# Nanobody variants against a dipteran rhodanese domain-containing protein

Target, a rhodanese domain-containing protein from Diptera: MVTENIHIPVIRENSINAGSNDVIDLTKFVTYEEIKELPSYPAKMLIDVREPKELEETGRIPTSINIPLKQVAEKLSLDFSSDNFKTLFQREKPTVDTEIIFYCKIGARSQSATDLCYKLGYKNVKNYKGSWMEWAEKEGLKK

Starting nanobody (both chains numbered sequentially): EVQLVESGGGVVQPGGSLRLSCVASRIDVSTLIIAWYRQTPGNQRDWLATITDNGMTSYADSVKGRFTVSRDNAKNTVYLQMNSLRPEDTALYYCRDLITRYWGQGTLVTVSS

All structures and binding effects below are computed estimates, and only experiments could confirm them.

## The target's L78–D79 loop and its neighboring helices

The first variant combined R96Y and R101F in the binder's CDR3 and was a far poorer predicted binder than the starting design. Both arginines had formed salt bridges with target D79, and R101 had also rested against target L78. With the aromatic replacements, the model could not place the nanobody reliably. Neither ring carries a positive charge, so lost pairing with D79 was a plausible cause. The starting design remained the template.

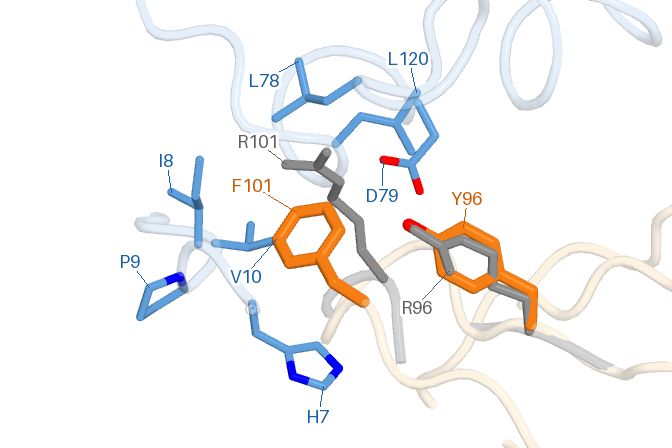
R96Y and R101F near target L78 and D79, with the variant laid onto the earlier pose; in close-ups, old side chains are gray, new ones orange and target residues blue. In every panel, a dashed line is a polar contact in that particular model; only those that persist from model to model count as bonds in the text.

M56I, in CDR2, left predicted binding about the same. Isoleucine lay against L69 and K70 on a target helix, just as methionine had. This surface seemed to accept either a flexible or a branched hydrophobic side chain, and the template kept M56.

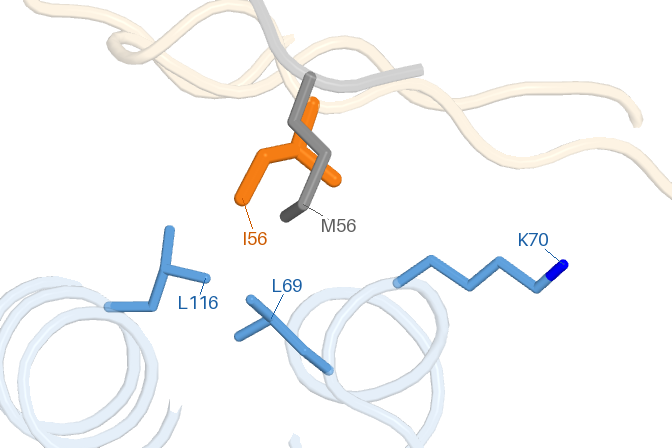
M56I with target L69, K70 and L116.

Pairing M56D with R101W had a strongly negative predicted effect, and the pair was dropped. No dependable binding geometry emerged. Aspartate put a charge where methionine had met target L69 and K70, while tryptophan could not reproduce the salt bridge to target D79. Either change could have been responsible.

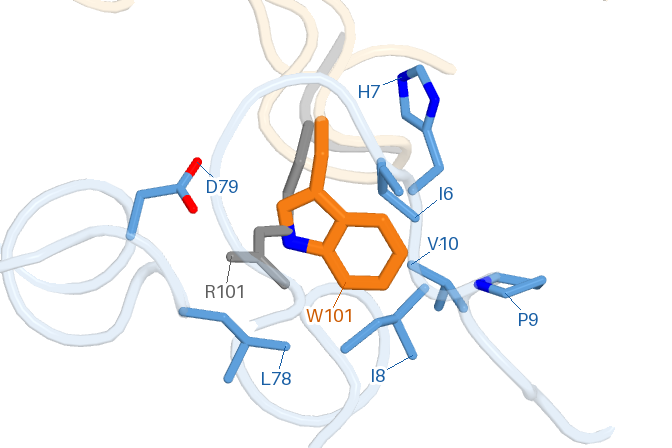
R101W near target L78 and D79, with the variant laid onto the earlier pose.

The CDR3 variant T100Y came out level with the template in the prediction. Neither threonine nor tyrosine touched the target consistently, although the nanobody shifted its position. The larger ring gained no lasting partner and was not kept.

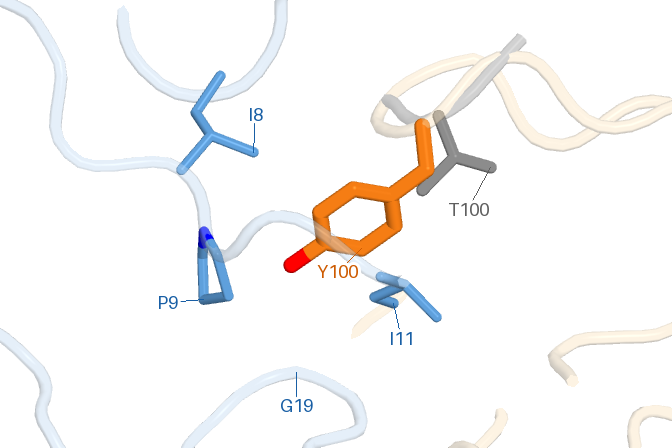
T100Y with target I8, P9, I11 and G19, with the old binder laid onto the new pose.

With T52I in CDR2 and L98F in CDR3, the nanobody was much less likely to bind, by the model. In the template, T52 had leaned on target L116, and L98 on target A73 and S77. The variant's placement was uncertain. Both replacements were bulkier and may have crowded these contacts, so far as a double change could show. Neither was retained.

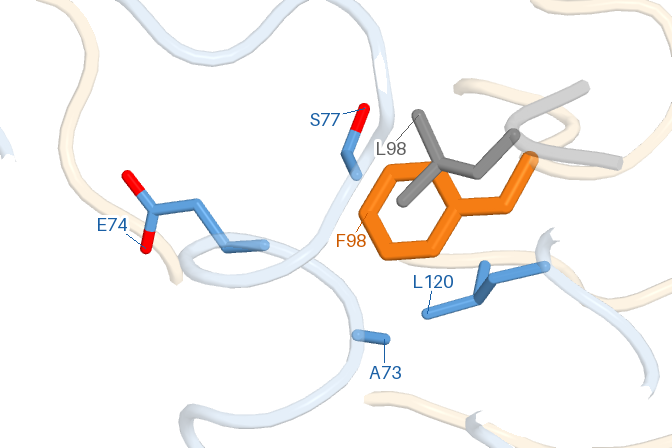
L98F with target A73, E74, S77 and L120.

T50N in CDR2, together with L98M, made little difference to predicted binding. T50 had only grazed target A73, and asparagine brushed both A73 and E74. Methionine at 98 kept leucine's contact with target A73 but lost the one with S77. These small rearrangements left the template as it was.

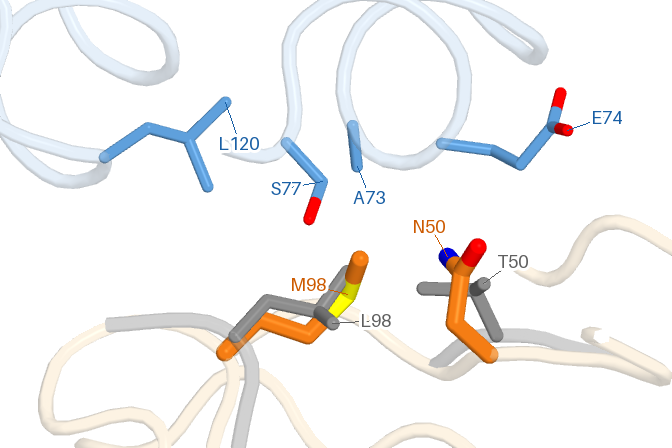
T50N and L98M with target A73, E74, S77 and L120.

L98M was next paired with its CDR3 neighbor I99L, and this variant fell far behind in the prediction. L98 had contacted target A73 and S77, and I99 had lain against K119 on a target helix, but the model found no trustworthy arrangement for the new pair. Since L98M had been tolerated alongside T50N, suspicion fell on the altered branching at 99, although I99L was not tested alone. Both changes were discarded.

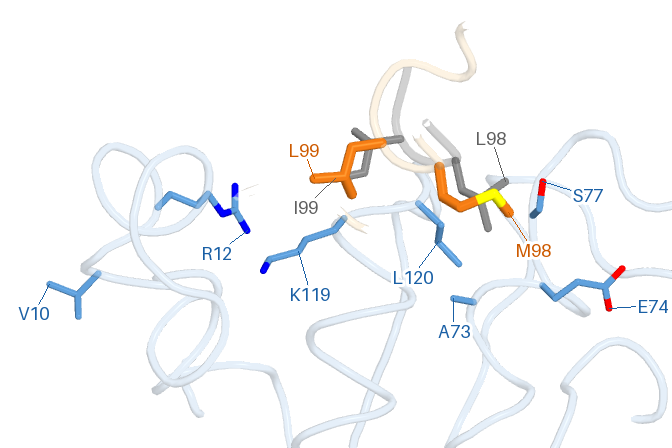
L98M and I99L with target residues including A73, S77 and K119.

T100V with R101G was predicted to diminish binding sharply and was also set aside. The complex could not be modelled with confidence. T100 had no regular partner to lose, whereas glycine removed the whole side chain that had met target L78 and paired with D79. That made R101G the likelier cause.

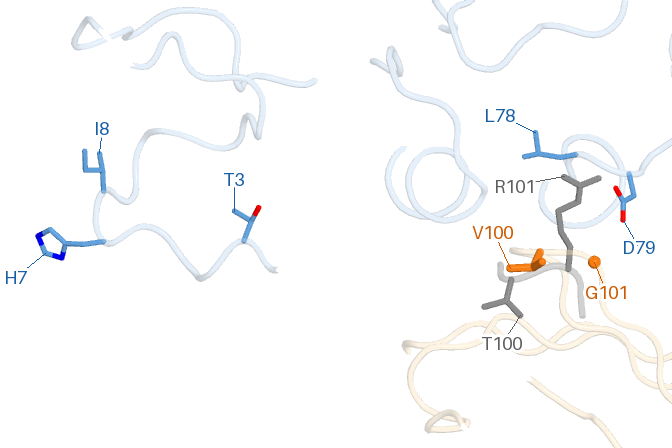
T100V and R101G with target T3, H7, I8, L78 and D79.

## Around target K70, A73, L116 and K119

The single CDR2 change S58G gave a better predicted binder. Serine had pressed against target K70 and hydrogen-bonded to its backbone, while glycine made only a glancing contact there. The contacts did not explain the gain. Glycine may have relieved crowding or let the binder's backbone adjust, and S58G entered the template.

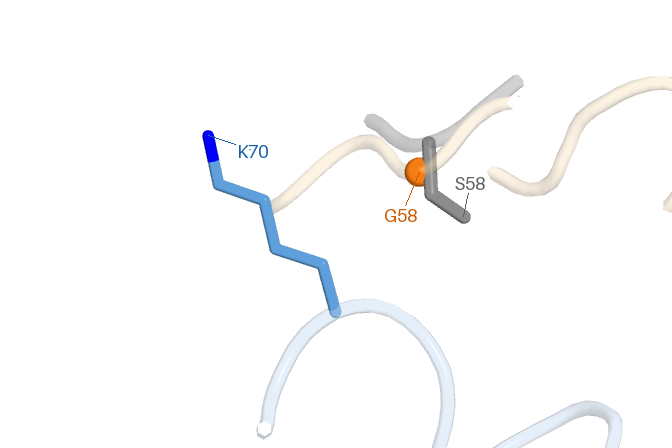
S58G beside target K70.

On this template, the predicted effect of L98S plus R101G was heavily negative. L98 had been resting on target A73, and R101 still met target L78 and D79. Shrinking both left the binding mode unresolved, probably because CDR3 gave up nonpolar surface and a charge pair at once. The pair was not adopted.

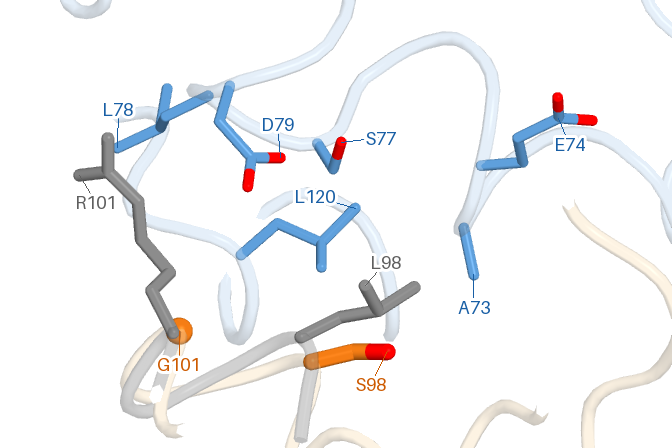
L98S and R101G with target residues including A73, L78 and D79.

T52L alone put the nanobody far behind the template in the prediction. Threonine had sat against target L116, and with leucine the model no longer settled on a credible complex. A leucine partner might seem to invite a larger hydrophobic group, but this result and the earlier variant containing T52I suggested limited room. The threonine hydroxyl may also have helped shape CDR2, and T52 stayed.

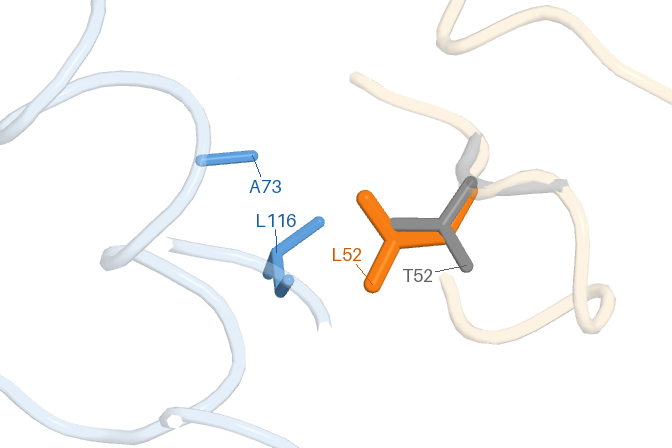
T52L with target A73 and L116, with the variant laid onto the earlier pose.

A variant with D53N and G58E, both in CDR2, was far less likely to bind, by the model. D53 had lain against target K119 and formed a salt bridge with it, which neutral asparagine cannot do. Glutamate added bulk and charge where G58 had just skimmed target K70. The resulting placement was unreliable, the two effects could not be separated, and neither change was kept.

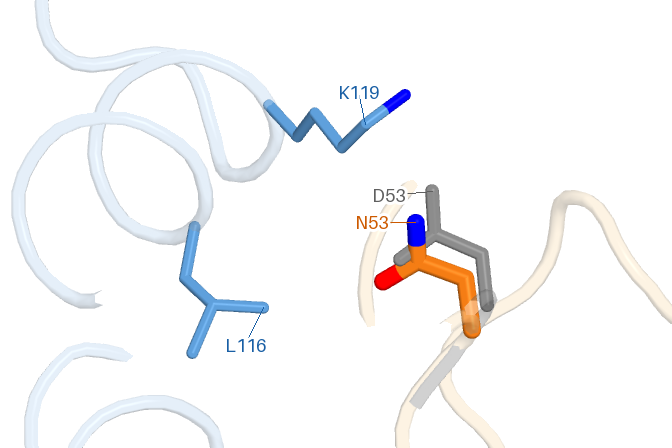
D53N with target L116 and K119.

## CDR edges of the interface

N54S in CDR2 and R96H in CDR3 were together predicted to boost binding. Position 54 made no consistent contact before or after. At 96, the salt bridge to target D79 became a hydrogen bond from histidine. A shorter polar partner may have suited D79 while R101 was still present to supply charge, though an indirect effect of S54 was also possible. Both changes joined the template.

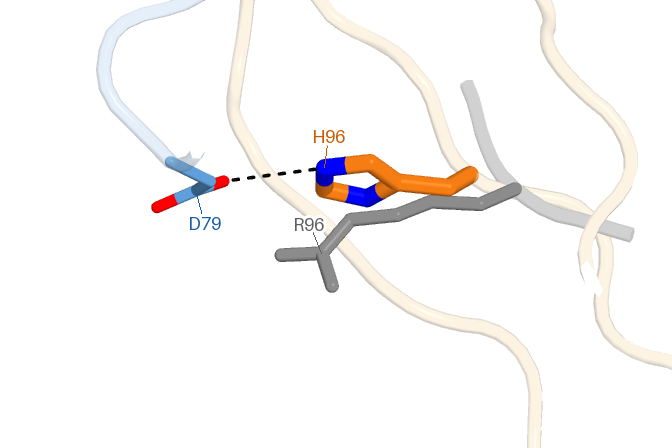
R96H beside target D79.

M56I returned alongside T57L in CDR2, and the variant came out ahead in the prediction. Isoleucine preserved the contacts with target L69 and K70, and leucine at 57 touched K70 only lightly, as threonine had. The contacts therefore offered no clear explanation. M56I had been neutral on the starting design, which pointed toward T57L or the combination, but the template had changed since then. Both were carried forward.

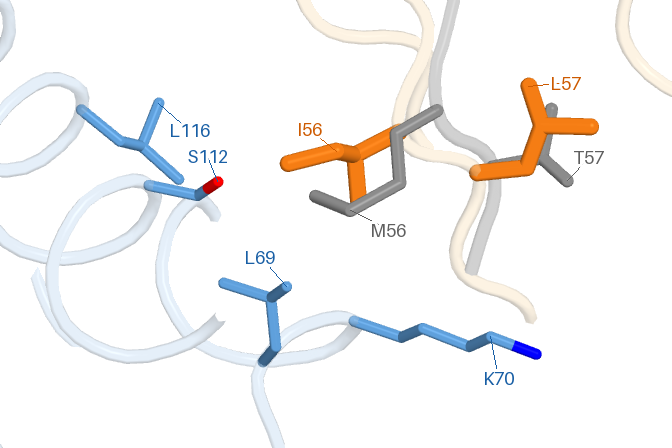
M56I and T57L with target L69, K70, S112 and L116.

L98P produced a much poorer predicted binder. Leucine had been seated against target A73 and S77, whereas proline lost A73 and only brushed S77 and D79 as the nanobody moved. Proline's short reach and constrained backbone probably both worked against the CDR3 fit. The template kept L98.

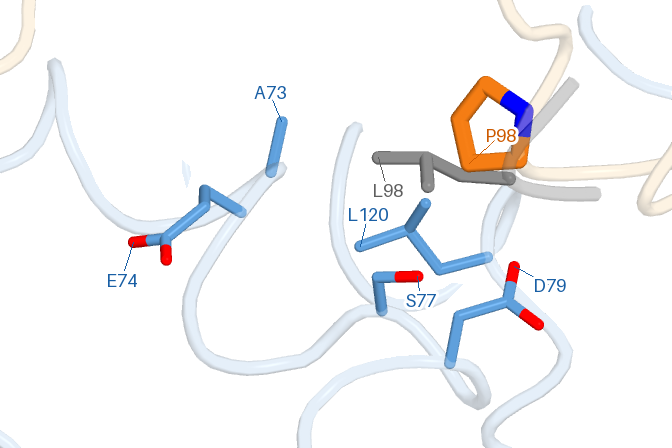
L98P with target residues including A73, S77 and D79.

In CDR1, I27L had no appreciable predicted effect. Neither side chain engaged the target steadily, consistent with a conservative swap outside the main interface. It was not carried forward.

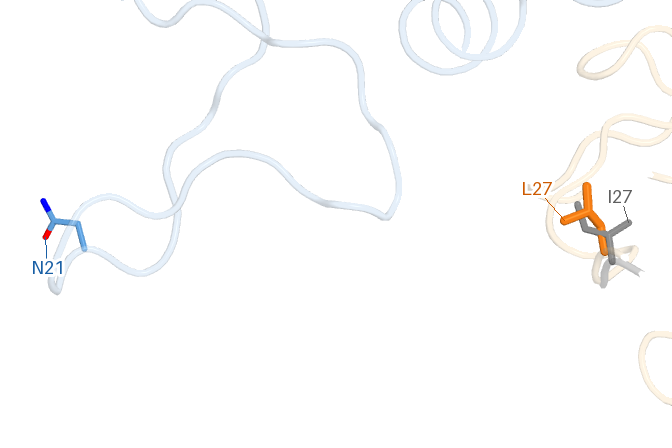
I27L with target N21.

## What this target wants from a binder

The best design carried N54S, M56I, T57L, S58G and R96H. It was a far better predicted binder than the starting nanobody, and its interface was modelled with confidence.

Final nanobody: EVQLVESGGGVVQPGGSLRLSCVASRIDVSTLIIAWYRQTPGNQRDWLATITDSGILGYADSVKGRFTVSRDNAKNTVYLQMNSLRPEDTALYYCHDLITRYWGQGTLVTVSS

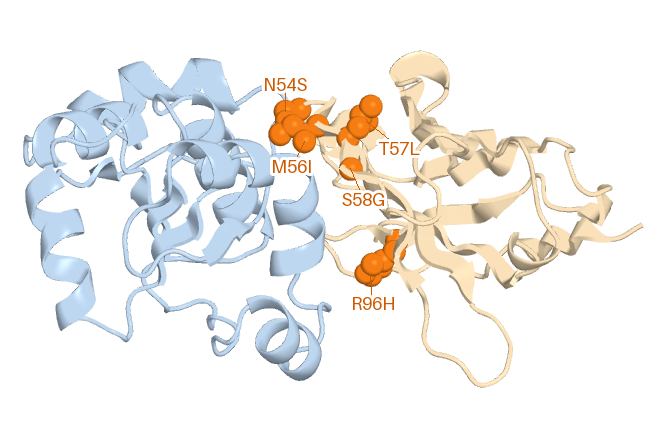
The whole final complex, with the target pale blue, the binder pale orange and side chains that differ from the start shown as orange spheres.

The predictions favor a polar grip on the target's D79 loop, with binder R101 providing a salt bridge and contact with L78, and H96 a hydrogen bond. Every variant lacking R101 fared much worse in the model, though each carried a second change. Binder D53 supplies the complementary charge for target K119 and appears worth keeping, with the same caveat.

Along the target helices, the predictions favor closely fitted side chains of moderate size. These are binder L98 against target A73 and the adjoining loop residue S77, I99 against K119, isoleucine or methionine at 56 against L69 and K70, and the small T52 against L116. Binder I33 and framework W47 also meet target L116 and E74, respectively, but were never varied. Near target K70, the model preferred glycine at binder position 58, even at the cost of a hydrogen bond.

The clearest changes to avoid, by these predictions, are leucine at 52 and proline at 98. Paired changes also argue for caution with an aromatic or small polar residue at 98, leucine at 99, and acidic residues at 56 or 58. The single swaps at binder positions 27 and 100 offered no predicted benefit.